Design review of a minibinder against a DUF3368 domain-containing protein

Target, a DUF3368 domain-containing protein: MIVSDTGPLAVLFKARLLFILKEVYGEVLVPGAVKRELERKPEGVIIFRDNPWIKTAEVTNVELVKALMLVVDYGEAEAIALALQSGSRILIDERKGRNAAMKLGLEIRGTLGLFVEAKKKNIIKSVNECIDELLAVGYYLDTQLIYGVLRKADEL

Starting binder, 66 residues: MPSEAKLRVARRFIRDIAEEMREAGKSPEDVRFYERTQRRLAREIIRRNPEFTVDDVYDELLDYNI

In silico complex, binder last:
Amino acid sequence: MIVSDTGPLAVLFKARLLFILKEVYGEVLVPGAVKRELERKPEGVIIFRDNPWIKTAEVTNVELVKALMLVVDYGEAEAIALALQSGSRILIDERKGRNAAMKLGLEIRGTLGLFVEAKKKNIIKSVNECIDELLAVGYYLDTQLIYGVLRKADEL
Amino acid sequence: MPSEAKLRVARRFIRDIAEEMREAGKSPEDVRFYERTQRRLAREIIRRNPEFTVDDVYDELLDYNI
């Protein structure tokens, strides 16, 4: 189980790689703010309709959410607070959100790290192919991170 | 030796990504935020793990960025 921010869910859905999250983590948990943000678009509604293993949960620590919103957006603040509440890792790619989560002691996973983990578990055969799918849908990736990830995956 | 070489690899990692952020049109504020937070992270990685090699420092920094 992992708590997710909006960005990774949206891009993995567009790239037809959402199945990787299910296979690696079993369940994904999102706060209300992330669900509402995704559902502002028709494809976001489809994400939740077709993937019942993506669950929602309410964040109880409203004061922490308010404090986090000084440095991150509402969806990220709720995702970080929910991850703390649930004792969970957090799937998040946005740099300010990653920094805030790290400072609060959360274990962070990004989309590229997900692919490395998936290959180690024999869920996917090639990290490079998954990266190509992300690039094809317009997702920005730092070339230095791609290179490092492919070295880590033994795909150079 | 060990601290200087480790800091050098971290600075190069951070500089290379910061340059890509600039080329991609990220704001100067976002680039400065990245540089500041990653330099702090790199120093903490090195301080907490005196047994790490230069390659271990690179790999740990990469892991925090992926």

The binder's first helix lies against target Y140 and D142 to L145, and its second against target R95, K96 and N99. The third helix and terminal I66 reach target R98, M102, G110, L112, G113 and the helix face from L145 to K152. All structures and binding effects here are model predictions, not experimental findings. Each mutant is compared with its parent, the best design so far.

1. E20L, A24G and D30A are made together. E20 hydrogen-bonds to the target backbone at T143 and Q144, A24 rests on target Y140, and D30 grazes target K96. Binding is expected to fall far below the parent's. L20 still touches target D142 and T143 but lacks the hydrogen bonds, G24 hardly reaches Y140, and binder K26 loses that ring. These losses probably outweigh new contacts with target R95 and R151.

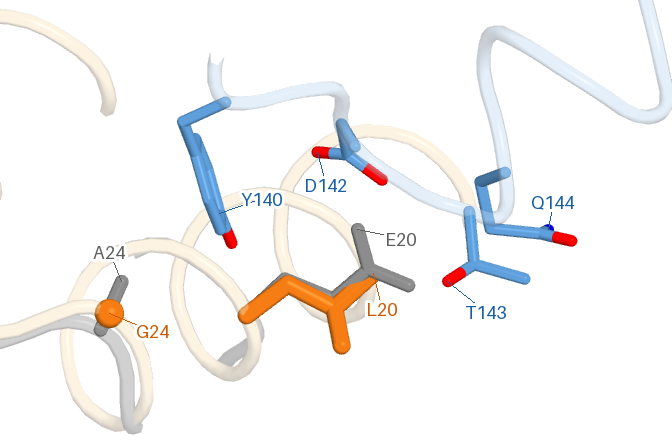
E20L and A24G near target Y140, D142, T143 and Q144, with old side chains gray, new ones orange and target residues blue. Throughout, dashed lines are the polar contacts of just the one model drawn; the text follows the consensus of the predictions, so the two can differ.

2. A24L and D30N revisit the positions facing target Y140 and K96, while D63L replaces the salt-bridge partner of target K152. According to the model, binding decreases sharply. L24 keeps contact with Y140, but binder K26 loses it, N30 has no steady partner, and L63 only brushes target R98. The lost salt bridge may contribute.

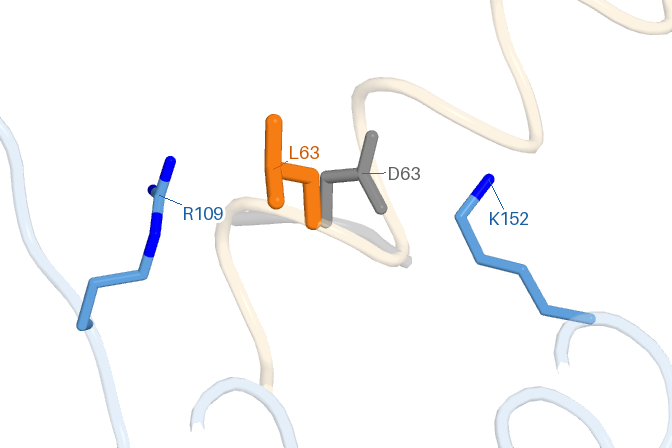
D63L with target R109 and K152.

3. A24L, beside target Y140, is paired with D30I, at the edge of target K96. The binder is predicted to hold the target much less firmly, although L24 and I30 both contact those neighbors. All three mutants so far alter A24 and D30 and separate binder K26 from Y140, suggesting that this corner is sensitive without showing which position matters.

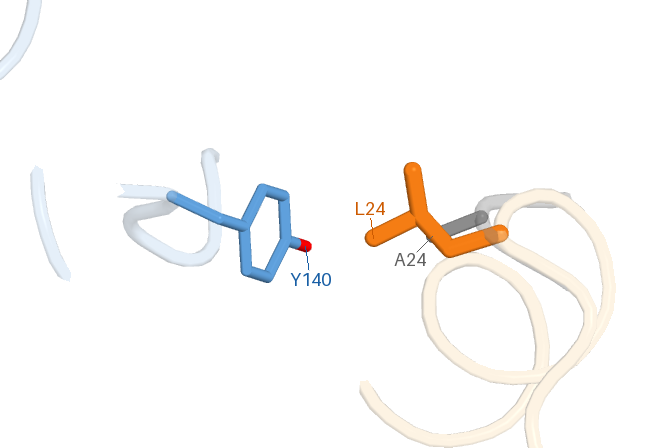
A24L beside target Y140.

4. E20D shortens the acid bonded to the backbone of target T143 and Q144, and Y64H replaces a ring lying against target M102. With both included, the binder is predicted to outbind the parent, and the changes carry forward. D20 keeps the glutamate's contacts, while H64 retains a backbone hydrogen bond to target R98 and loses M102. The contacts do not explain the gain.

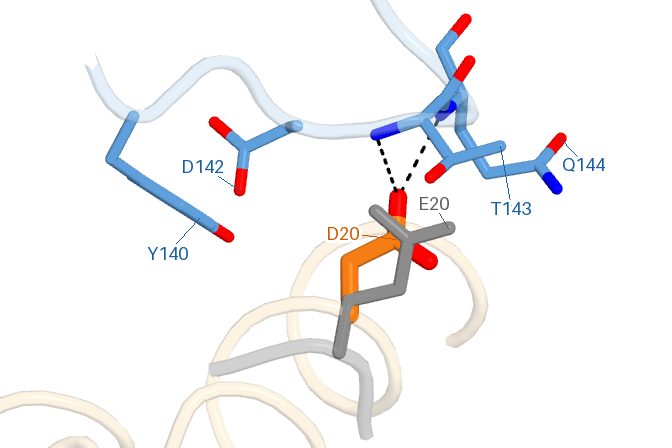
E20D with target Y140, D142, T143 and Q144.

5. M21D replaces a methionine that in this parent only skims target R95, Y140 and D142, and R40E reverses a positive charge near target K103. The predicted effect is an improvement, so this mutant becomes the parent. D21 forms a salt bridge with R95, despite the nearby acid D142, and E40 has no steady contact. Both the new ion pair and relief of repulsion from K103 may help.

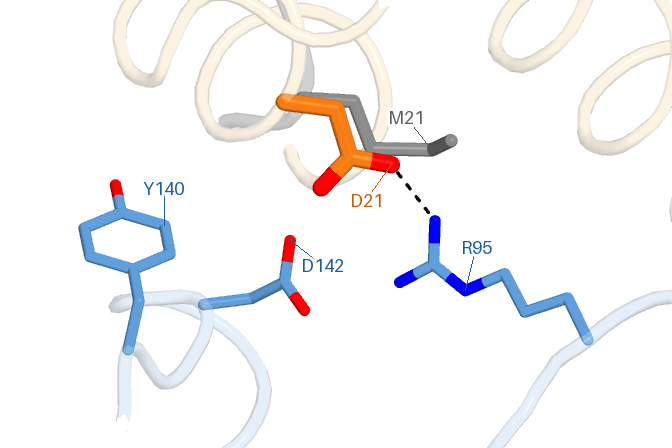
M21D with target R95, Y140 and D142.

6. D20R reverses the charge beside target D142, and F33Y adds a hydroxyl to the ring against target K96 and N99. Affinity is predicted to decrease. R20 pairs with D142 and Y33 hydrogen-bonds to N99, but the bonds to the target backbone at T143 and Q144 disappear. A carboxylate can accept hydrogen bonds from exposed amides at the start of a helix, which may be worth more here than a salt bridge.

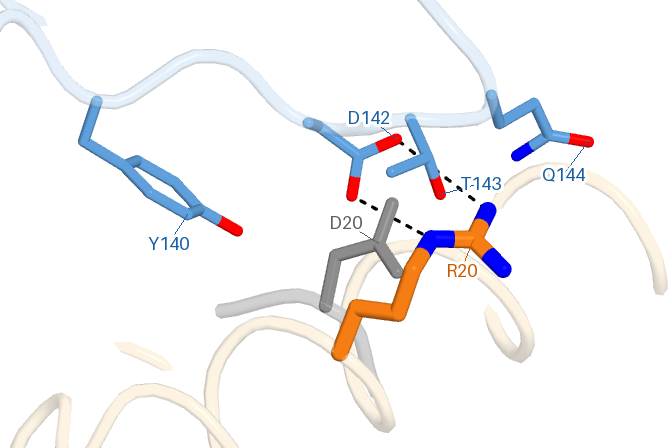
D20R with target Y140, D142, T143 and Q144.

7. F33Q removes the ring from target K96 and N99, and N65E puts an acid at a position touching target L145. Binding is expected to drop steeply. E65 gains salt bridges with target R95 and R98, but Q33 finds no stable partner and binder T37 loses N99. The added ion pairs probably cannot replace the second helix's packing.

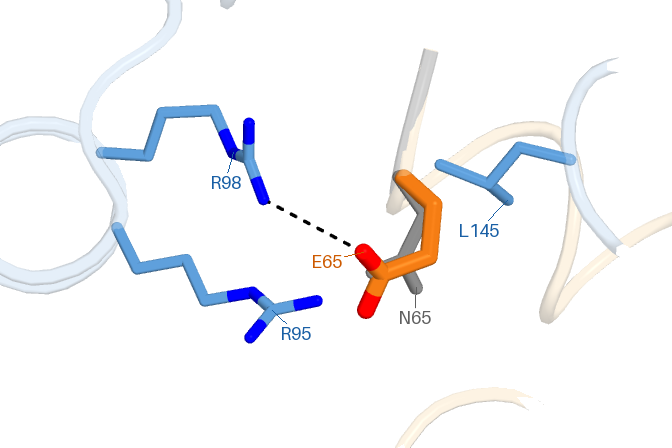
N65E with target R95, R98 and L145.

8. D20Q alters the acid at target T143 and Q144, L62M a leucine against target G148 and K152, and I66A the isoleucine among target L112, G113, V149 and K152. The model indicates a large decrease in binding. Q20 loses the Q144 bond while making others, and M62 adds V149. A66 makes backbone hydrogen bonds but loses the isoleucine's packing, a plausible cost that this mutant does not isolate.

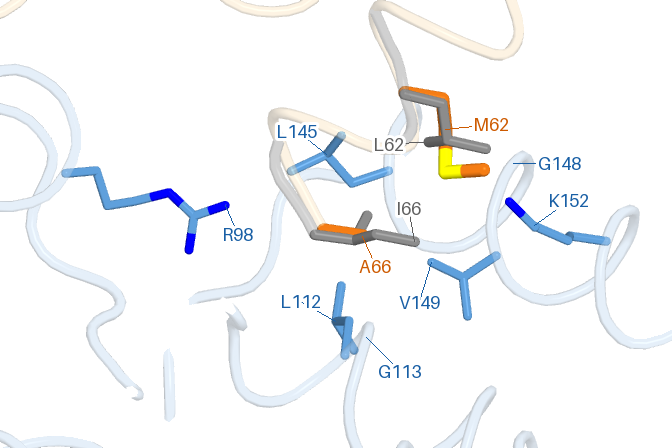
I66A and L62M with target L112, G113, G148, V149 and K152.

9. D20E and D21M restore two starting residues, replacing the aspartates that engage the target's T143 and Q144 backbone and R95. The modelled binder holds the target less firmly. E20 keeps the backbone bonds, whereas M21 touches R95 without a salt bridge. This suggests that the charge at 21 is useful, though the longer acid at 20 may also cost something.

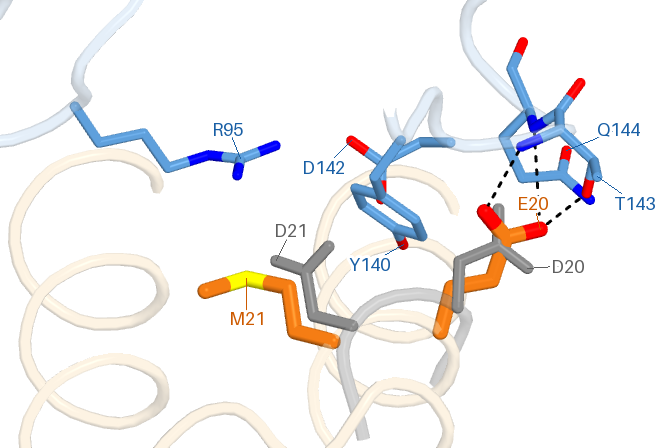
D20E and D21M with target R95, Y140, D142, T143 and Q144.

10. D16Y enlarges a residue touching target Q144, and I66L moves the branch point of the side chain among target L112, G113, V149 and K152. The computed effect is a large reduction in binding. Y16 stays on Q144, but L66 no longer nestles against G113 or V149, and binder D20 loses its hold on target T143. A poorer fit at either position could be responsible.

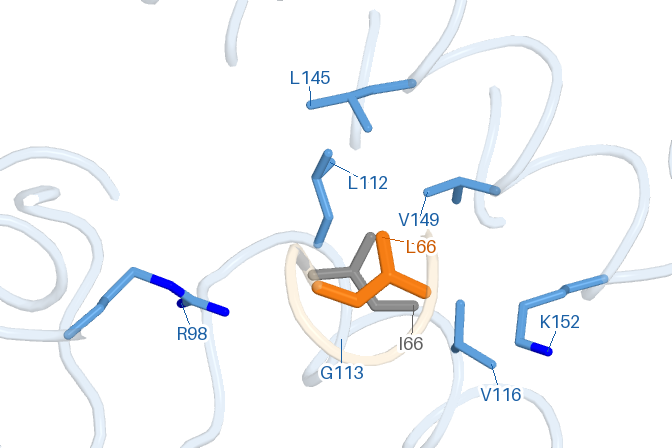
I66L with target L112, G113, V116, V149 and K152.

11. I17A trims a side chain touching target D142, Q144 and L145, F33A removes the ring on target K96 and N99, and N65L changes another neighbor of L145. Predicted affinity falls greatly. The model cannot place this binder reliably, so its new contacts are unknown. Removing hydrophobic bulk from two helices at once is a likely cause.

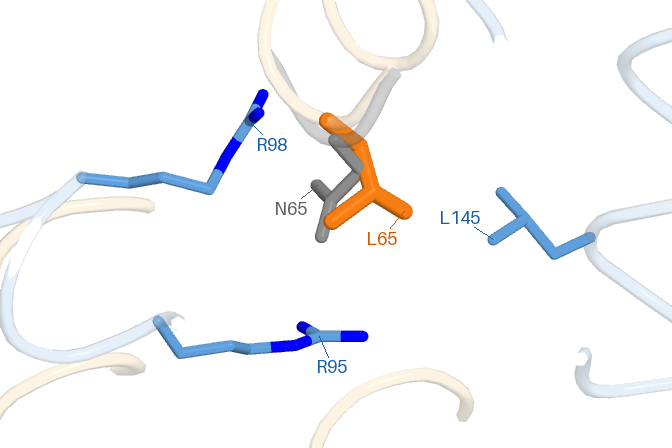
N65L with target R95, R98 and L145.

12. F13Y and D30E alter residues that lightly brush the target, at Q144 and L145 and at K96 respectively, while I66R replaces the isoleucine against target L112 and V149. Binding is expected to be far weaker than the parent's, and no trustworthy binding arrangement emerges. Arginine plausibly suits neither those hydrophobic residues nor the target's positive K152.

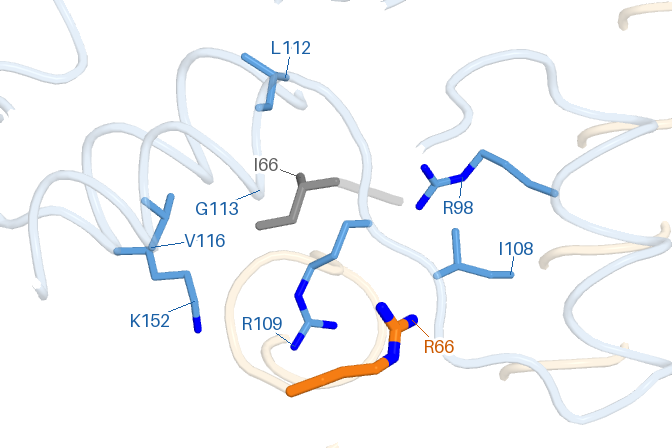
I66R laid onto the parent's pose, with target R98, R109, L112, G113 and K152.

13. F13D puts an acid at the fringe of target Q144 and L145, and I17L reshapes the side chain touching both and target D142. According to the model, binding is greatly reduced. The binder's placement is uncertain, so contacts offer no explanation. A charge replacing phenylalanine might disturb the binder's own fold or its approach to L145.

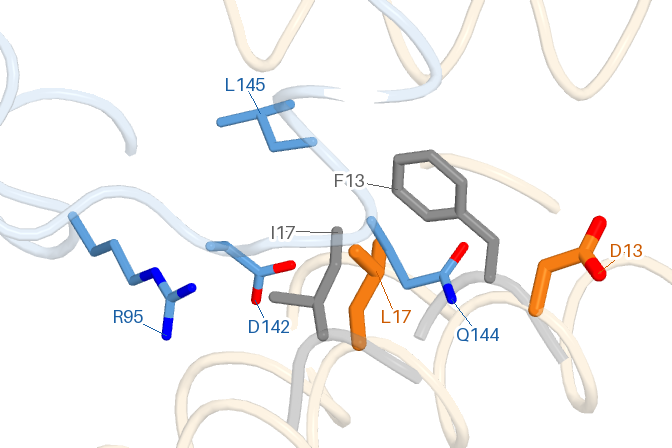
I17L and F13D with target R95, D142, Q144 and L145.

14. I17V shortens the side chain against target D142, Q144 and L145, while K6L and E44D change residues with no steady target contact. With these included, the binder is predicted to outbind the parent, and all three carry forward. V17 keeps D142 and L145 but releases Q144, and L6 and D44 remain off the interface. Valine may fit more easily, but the contacts do not establish the source of the gain.

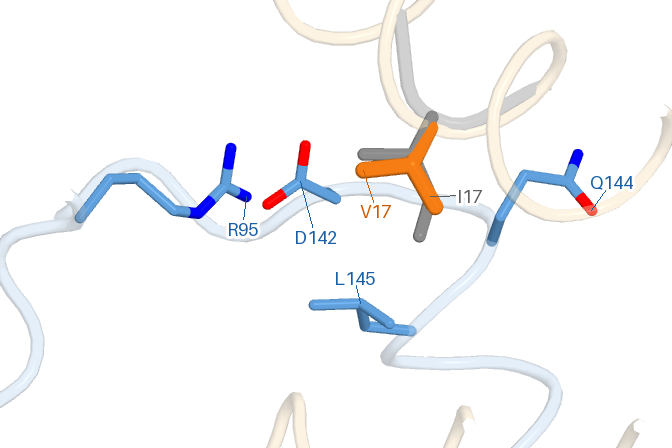
I17V with target R95, D142, Q144 and L145.

15. D20E lengthens the acid at target T143 and Q144, and E40R restores a positive charge where glutamate just reaches target K103. The binder is predicted to hold the target far less firmly. E20 loses the Q144 backbone bond and R40 has no steady partner. Binder V17 also loses target L145, and binder D21 its backbone bond to target Y140. The longer acid may shift the first helix in this parent, and repulsion from K103 may add to the cost.

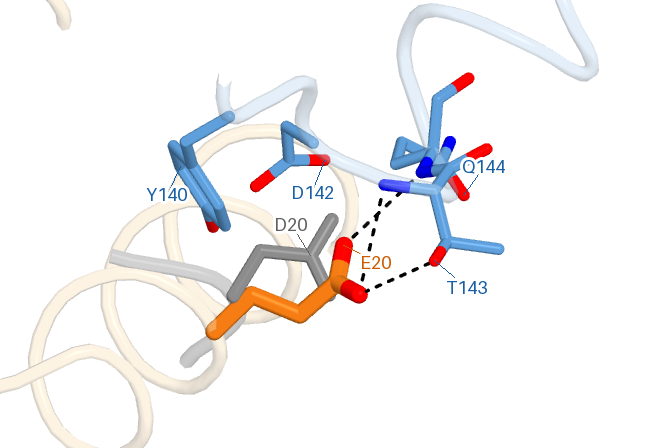
D20E with target Y140, D142, T143 and Q144.

16. D16K reverses a charge against target Q144, D20S removes the carboxylate bonded to the target backbone, and Y34D replaces a ring lying on target R95. The predicted effect is a large reduction in binding, with no dependable model of the complex. Losing both the carboxylate and the aromatic contact is a plausible reason.

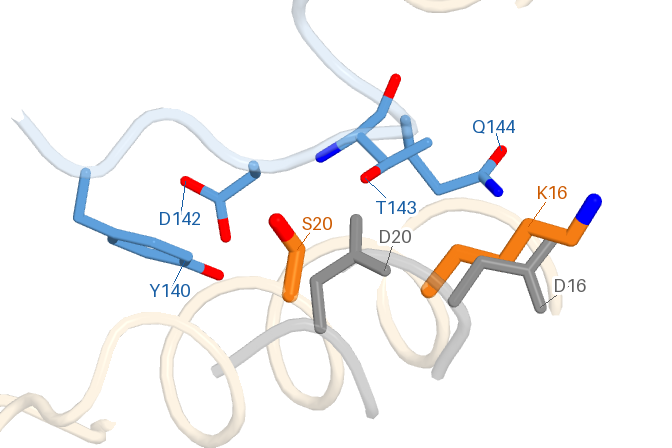
D20S and D16K with target Y140, D142, T143 and Q144.

The best design is mutant 14, which carries K6L, I17V, E20D, M21D, R40E, E44D and Y64H. It is predicted to bind far better than the starting binder, and its interface is modelled with confidence.

Final sequence: MPSEALLRVARRFIRDVAEDDREAGKSPEDVRFYERTQRELARDIIRRNPEFTVDDVYDELLDHNI

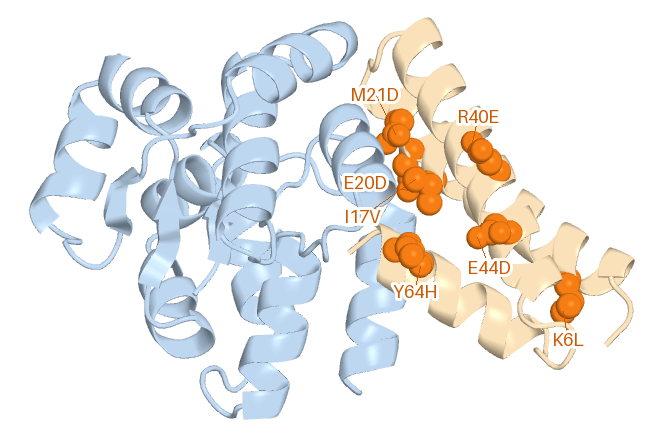
The final complex, with the target pale blue, the binder pale orange and side chains that differ from the start as orange spheres.

Every mutant combines changes, so the preferences at single positions are inferences. On the binder's first helix, the predictions favor aspartate at 20 to meet the target backbone at T143 and Q144, and another at 21 to pair with target R95, even with target D142 close to both. They also favor hydrophobic F13 and compact V17 against target L145, with A24 and K26 left in place on target Y140. The second helix does best with aromatic F33 against target K96 and N99, Y34 against R95, and an acid at 40 near target K103. At the binder's C-terminus, the predictions favor D63 paired with target K152 and isoleucine at 66 against target L112, G113 and V149.

The predictions argue against removing the carboxylate at 20, stripping the ring from 33, replacing I66, or changing A24 and D30 together. An extra salt bridge is not enough to justify a change, since several mutants gain one while losing packing or hydrogen bonds and are predicted to bind less well.